Designing a minibinder for a DUF3310 domain-containing protein

The target is a DUF3310 domain-containing protein from Caudoviricetes, the tailed phages; the sequence may cover just one domain.

Target sequence: MTHDPVNHPDHYTSHPSGVECIEITRWLSFDVGNAVKYVWRAGLKEATEPAEDLGKARFYLLDMLGKLPSRNISPPPREAKHLLVRVITAESEQYGEDHPRVWFYRFIRDGMYPQALKELDEMLEDLGIGLEL

Its site includes a stretch from S70 to K81, with prolines and basic side chains, and a largely helical stretch from D98 to E119, mixing hydrophobic and charged residues.

Starting binder, 67 residues: MSERLLDAMLELYTGNGDMTPEQAASVRALVERNDPEVEDAIERILDSDLTQAEKAARILEVLEAAQ

Predicted starting complex, target first:
Amino acid sequence: MTHDPVNHPDHYTSHPSGVECIEITRWLSFDVGNAVKYVWRAGLKEATEPAEDLGKARFYLLDMLGKLPSRNISPPPREAKHLLVRVITAESEQYGEDHPRVWFYRFIRDGMYPQALKELDEMLEDLGIGLEL
Amino acid sequence: MSERLLDAMLELYTGNGDMTPEQAASVRALVERNDPEVEDAIERILDSDLTQAEKAARILEVLEAAQ
């Protein structure tokens, strides 16, 4: 018998990797952490407004890149990188190696934030959302 | 190293002004030699906690050493 309810919300909405979003985002800056959070939420099976969440993720990446030169922004620390590898593996199994969700997480892991934004824009375009420049 | 990652890396560094197009072309040619020691060195740099500017500078040092 579990001491958690069988319907524990994090298990219902957990990422297929078994990693919880907070385990990663606690190591990230505010903007990068929010971008990851919203891409994460948009991919959950219970997601109700994935286009809205992807738009929020885009806002945070644009905020960071509009204020900070990307050349000087550090990648996630090792603690987050190891967990991101597990997320990438699970996303690859679910969506395929070339899916923009998978490349988004790879580019976040490597601190290539302008390239992560490009993948996020592709996700939005796949949903038929026009992008404001 | 995958071609998609190499392309993204070089686009980032030229766009940031950390590499010239000529330097980026030389790095691409170096990676395309498929020398495991070179690829390991570049991958260790990319996996580090350095900023992207610092990573670009270290990758250019690998290029210089390989000449």
């Amino acid at each position: 018998m579990t001491h958690d309810p069988v319907n524990h919300p994090d298990h219902y909405t957990s990422h297929p990797s078994g990693v919880e979003c907070i385990e990663i985002t606690r190591w990230l800056s505010f903007d990068v952490g929010n971008a990851v959070k919203y891409v994460w939420r948009a991919g959950l099976k219970e997601a109700t407004e994935p286009a809205e969440d992807l738009g929020k993720a885009r806002f945070y990446l644009l905020d960071m890149l509009g204020k900070l030169p990307s050349r000087n922004i550090s990648p996630p620390p090792r603690e987050a990188k190891h967990l991101l590898v597990r997320v990438i593996t699970a996303e690859s199994e679910q969506y395929g190696e070339d899916h923009p969700r998978v490349w988004f997480y790879r580019f976040i892991r490597d601190g290539m934030y302008p390239q992560a934004l490009k993948e996020l824009d592709e996700m939005l375009e796949d949903l038929g959302i026009g992008l404001e420049l | 190293m995958s071609e998609r990652l190499l392309d993204a890396m070089l686009e980032l560094y030229t766009g940031n002004g950390d590499m010239t197009p000529e330097q980026a072309a030389s790095v691409r040619a170096l990676v395309e030699r498929n020398d495991p020691e070179v690829e390991d060195a570049i991958e260790r740099i990319l996996d580090s906690d350095l900023t992207q500017a610092e990573k670009a500078a270290r990758i250019l040092e690998v290029l210089e050493a390989a000449q």

Every structure and binding outcome here is computed, not measured. Each step makes substitutions in the current lead, the best binder so far, and is compared with it.

Step 1. What do L5->A and Q52->D do? Prediction: The variant underperforms badly in silico, with no reliable pose, and is dropped. Binder L5 only grazes the target, but Q52 lies against target R71 and hydrogen-bonds to the backbone of D110 and G111. Aspartate is shorter and lacks the amide donor, so it probably cannot keep those bonds.

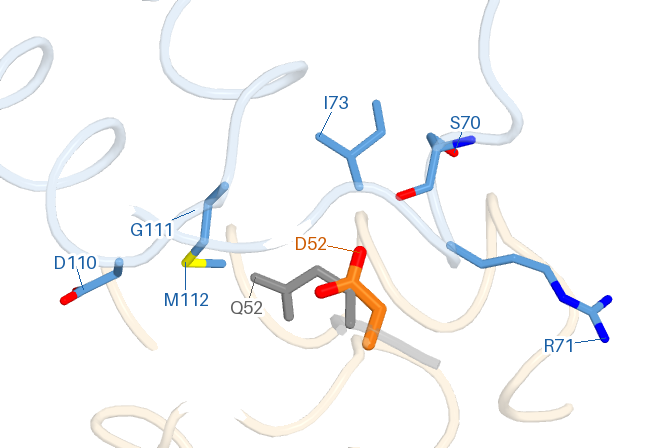
Q52->D near target R71, D110 and G111, with the old side chain gray, the new one orange and target residues blue. Here and below, any dashes link polar atoms that lie close in one sampled model; only those that persist from model to model count as bonds in the text.

Step 2. How do L12->P, L46->K and Q52->K fare? Prediction: The modelled interaction gets much weaker, leaving no credible placement, so the lead stays. Binder L12 covers target M112 and P114, and proline may both lose that packing and distort helix 1. The Q52 amide also goes, while L46 has little contact to lose.

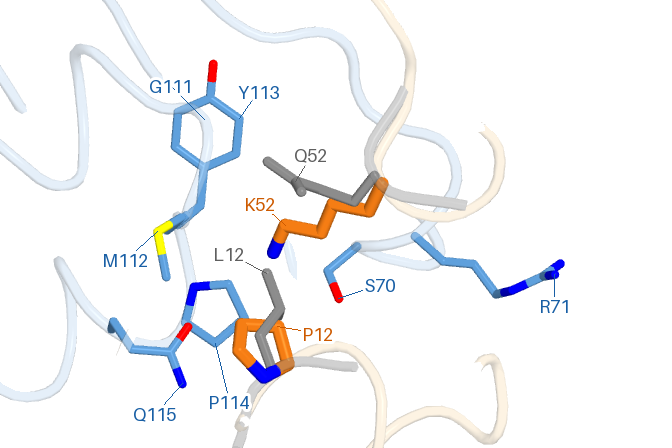
Q52->K and L12->P, overlaid on the lead's pose, near target R71, M112 and P114.

Step 3. What follows from E11->R and D18->N? Prediction: This pair falls far behind in silico, cannot be placed with confidence and is discarded. Binder E11 and D18 form salt bridges with target K118 and R71. Reversing one charge and neutralizing the other plausibly removes both attractions.

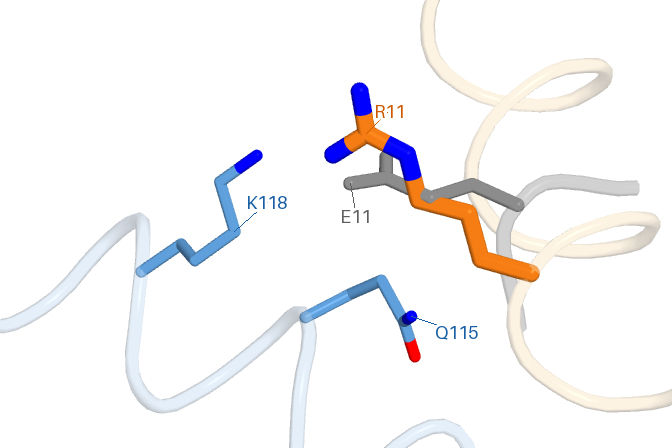
E11->R near target Q115 and K118.

Step 4. What about R4->K and D49->F? Prediction: The variant outperforms the lead in silico and replaces it. Binder K4 keeps arginine's contacts with target W103 and E119. F49 trades a salt bridge to target K81 for packing on P76 and P77, whose rings suit an aromatic partner. Binder D47 takes over the K81 bridge and L5 settles against target W103, although S48 loses a backbone hydrogen bond.

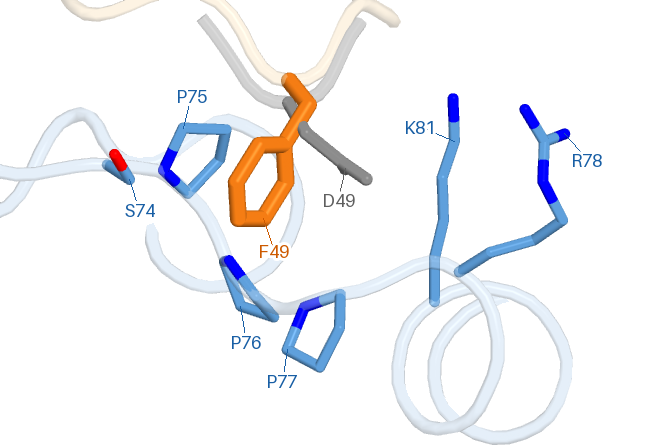
D49->F near target P76, P77 and K81.

Step 5. How does the lead respond to K4->T, E11->M and Q52->E? Prediction: Modelled binding weakens sharply, no dependable pose emerges, and none is kept. Threonine and methionine cannot form the salt bridges to target E119 and K118. Glutamate matches glutamine's size but cannot donate hydrogen bonds to the target backbone. Any of these could contribute.

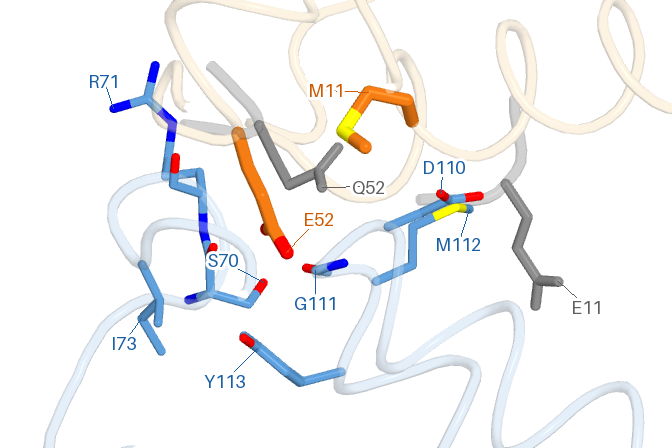
Q52->E and E11->M, overlaid on the lead's pose, with target R71, D110, G111 and M112.

Step 6. What happens with K4->E, D47->N and F49->L? Prediction: The design underperforms heavily in silico, without a trustworthy pose, and is set aside. Binder position 4 would now bring an acid toward target E119, position 47 loses the charge that pairs with target K81, and position 49 loses its ring.

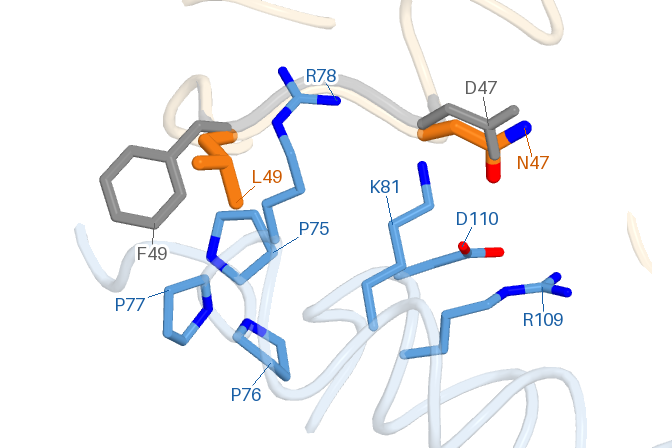
F49->L and D47->N, overlaid on the lead's pose, near target P76, P77 and K81.

Step 7. Where do E11->W and F49->Q take the design? Prediction: The modelled interaction is far weaker and the placement uncertain, so the lead holds. Tryptophan cannot form a salt bridge with target K118, and glutamine is probably a poorer partner than phenylalanine for the target's prolines.

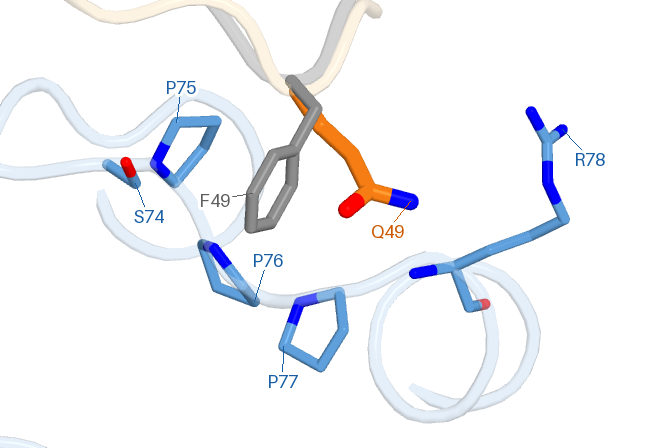
F49->Q, overlaid on the lead's pose, near target P76 and P77.

Step 8. What comes of S2->Q, L5->I and L46->I? Prediction: The variant underperforms in silico and is not adopted. Binder Q2 and I5 both rest on target W103, I46 meets D110, and packing on F107 and M112 increases. These added contacts do not explain the decline.

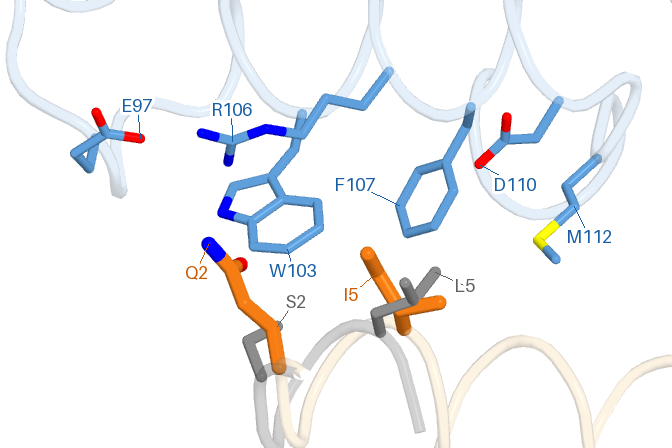
L5->I and S2->Q near target W103 and F107.

Step 9. What do K4->R, A8->G and L46->K change? Prediction: The modelled interaction gets stronger, and all three carry forward. Binder R4 keeps target W103 and E119 and adds a hydrogen bond to the D98 backbone. K46 forms a salt bridge with target D110, despite nearby R109. G8 gives up packing on target F107 and Q115, and binder K55 loses a hydrogen bond, while M9 gains contact with target M112. No single substitution can be credited.

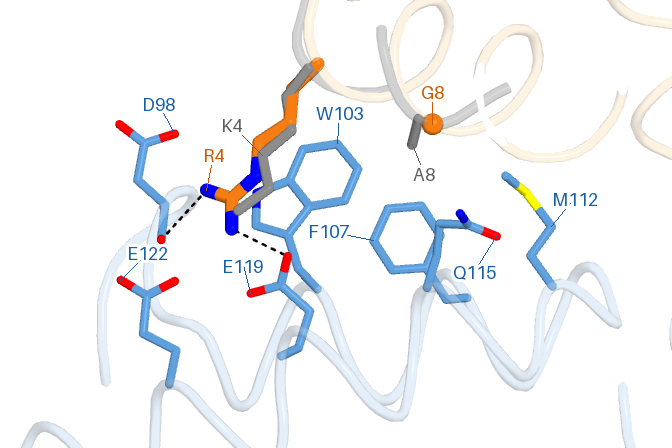
K4->R and A8->G near target D98, W103, F107 and E119.

Step 10. How do E11->D and A53->E compare with the lead? Prediction: They underperform in silico and are left behind. Binder E53 adds a salt bridge to target R71 and a hydrogen bond to N72, but the shorter D11 no longer pairs with target K118. Reach, as well as charge, appears to matter at position 11.

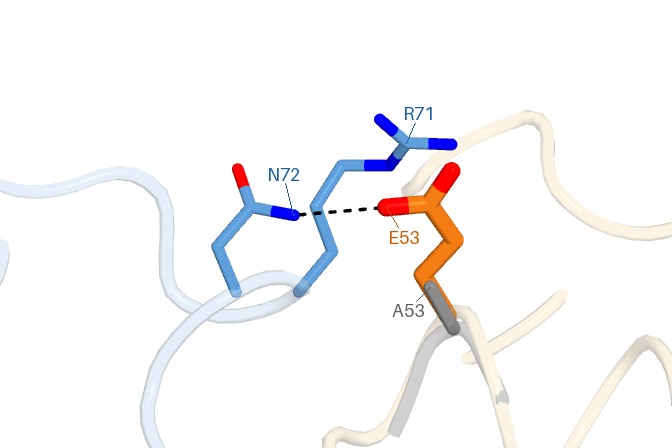
A53->E beside target R71 and N72.

Step 11. What is the effect of F49->Y and T51->Q? Prediction: Computed binding gets weaker, and the lead is unchanged. Binder Y49 lies on target P77, R78 and K81 as phenylalanine now does, and Q51 adds a hydrogen bond to the target N72 backbone. The contacts offer no clear reason for the loss.

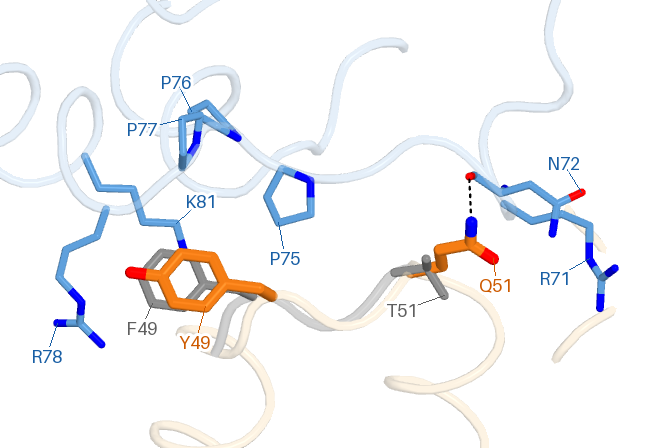
F49->Y and T51->Q near target N72, P77, R78 and K81.

Step 12. What about L12->Q, S48->D and F49->E? Prediction: The variant underperforms by a wide margin in silico and is dropped. Binder E49 gains a salt bridge with target R78, while D48 remains peripheral. Polar Q12 keeps target P114 but loses M112, and binder R4 loses its bond to target D98. Weaker hydrophobic packing at position 12 is a plausible cause.

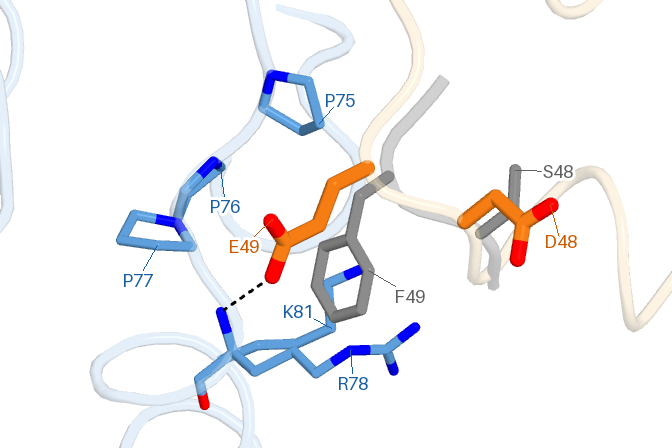
F49->E and S48->D near target P75, P77, R78 and K81.

Step 13. How do L5->A, G8->A and E11->F turn out? Prediction: The modelled interaction weakens greatly, with no convincing pose, so none is retained. Binder L5 now sits against target W103 and F107, which alanine would cover poorly. Phenylalanine cannot pair with the charge of target K118. A8 simply restores the starting residue.

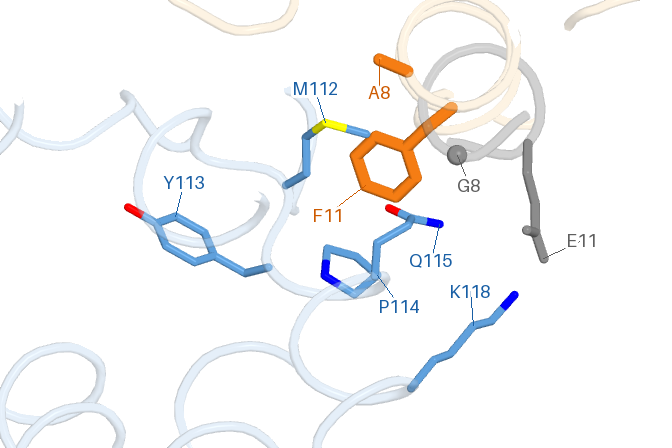
E11->F and G8->A, overlaid on the lead's pose, near target M112, Q115 and K118.

Step 14. What follows from Y13->H, G15->D and I42->L? Prediction: This design outperforms in silico and becomes the current lead. Binder H13 and L42, like their predecessors, make no lasting target contact. D15 brushes target K118, and binder L12 gains packing on target Q115. Charge attraction or a steadier helix might help, but the contacts explain little.

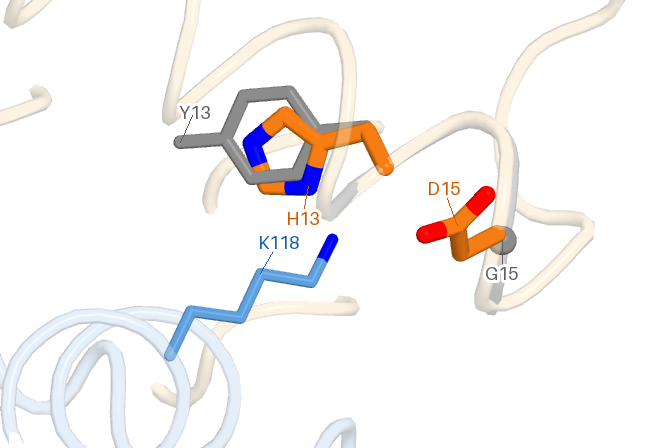
G15->D and Y13->H with target K118.

Step 15. What do K46->R and F49->D do? Prediction: The modelled interaction strengthens, and both are adopted. Binder R46 forms a salt bridge with target D110, which K46 no longer makes in the lead. D49 exchanges packing on target P77 and R78 for its original bridge to K81, and binder K55 regains its hydrogen bond to the target D110 backbone. Alongside step 4, this suggests that the choice at position 49 depends on its surroundings.

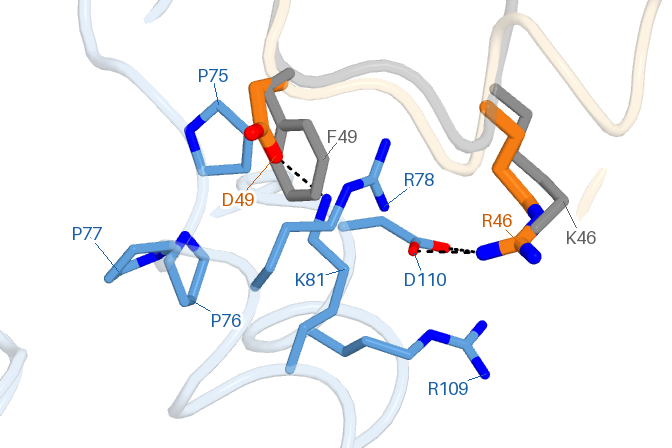
F49->D and K46->R near target R78, K81, R109 and D110.

Step 16. How do R46->K and Q52->L fare? Prediction: The pair underperforms in silico and is not kept. Binder K46 preserves the salt bridge to target D110. L52 keeps its contacts with target R71 but cannot hydrogen-bond to the D110 and G111 backbone, making the missing amide the likelier cause.

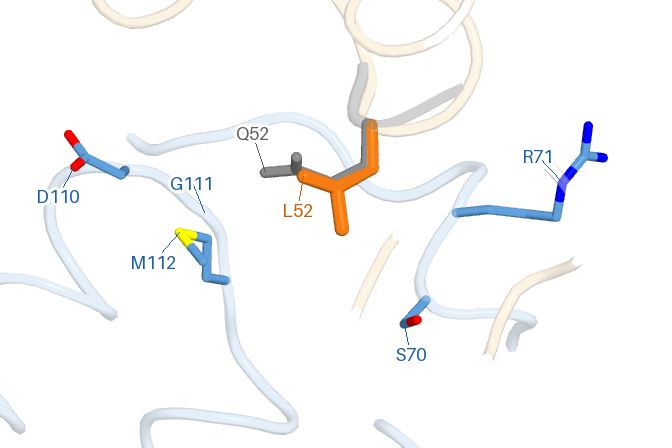
Q52->L near target R71, D110 and G111.

Step 17. What happens with R46->I and S48->A? Prediction: The variant roughly matches the lead in silico, and the lead stays. Binder I46 rests on target D110 without a salt bridge, and A48 loses the backbone hydrogen bond to target K81. Binder M9 leaves target M112, while R4 gains a bridge to target E122. The position 46 salt bridge therefore seems dispensable here.

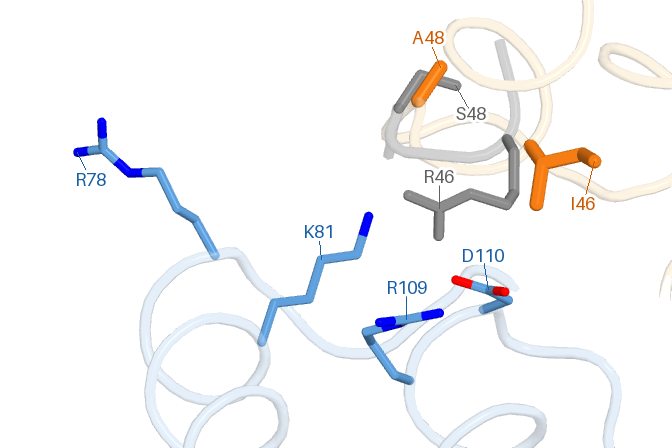
R46->I and S48->A near target K81, R109 and D110.

The best design comes from step 15. It far outperforms the start in silico and has a confidently predicted interface. Its net substitutions are A8->G, Y13->H, G15->D, I42->L and L46->R.

Final binder: MSERLLDGMLELHTDNGDMTPEQAASVRALVERNDPEVEDALERIRDSDLTQAEKAARILEVLEAAQ

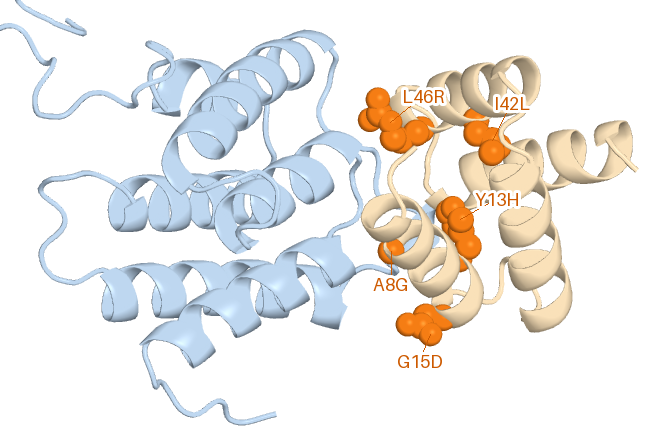
The final complex, with the target pale blue, the binder pale orange and side chains that differ from the start as orange spheres.

What does this target want? Substitutions always come in groups, so each preference is an inference. Along binder helix 1, the predictions favor a long basic residue at 4 for target W103 and E119, leucines at 5 and 12 for W103, M112 and P114, and glutamate at 11 for K118. They favor glutamine at binder position 52 to bond with the target D110 and G111 backbone. Target R71 is held by binder N16, D18 and the backbone of 52 and 53.

Acids at binder positions 47 and 49 complement target R78 and K81, although phenylalanine at 49 also serves in earlier leads. Position 46 is more flexible, with arginine in the best design. The predictions argue against replacing E11 or Q52, putting proline or a polar residue at 12, or removing the charges that face the target's charged side chains. Extra contacts alone do not guarantee stronger predicted binding.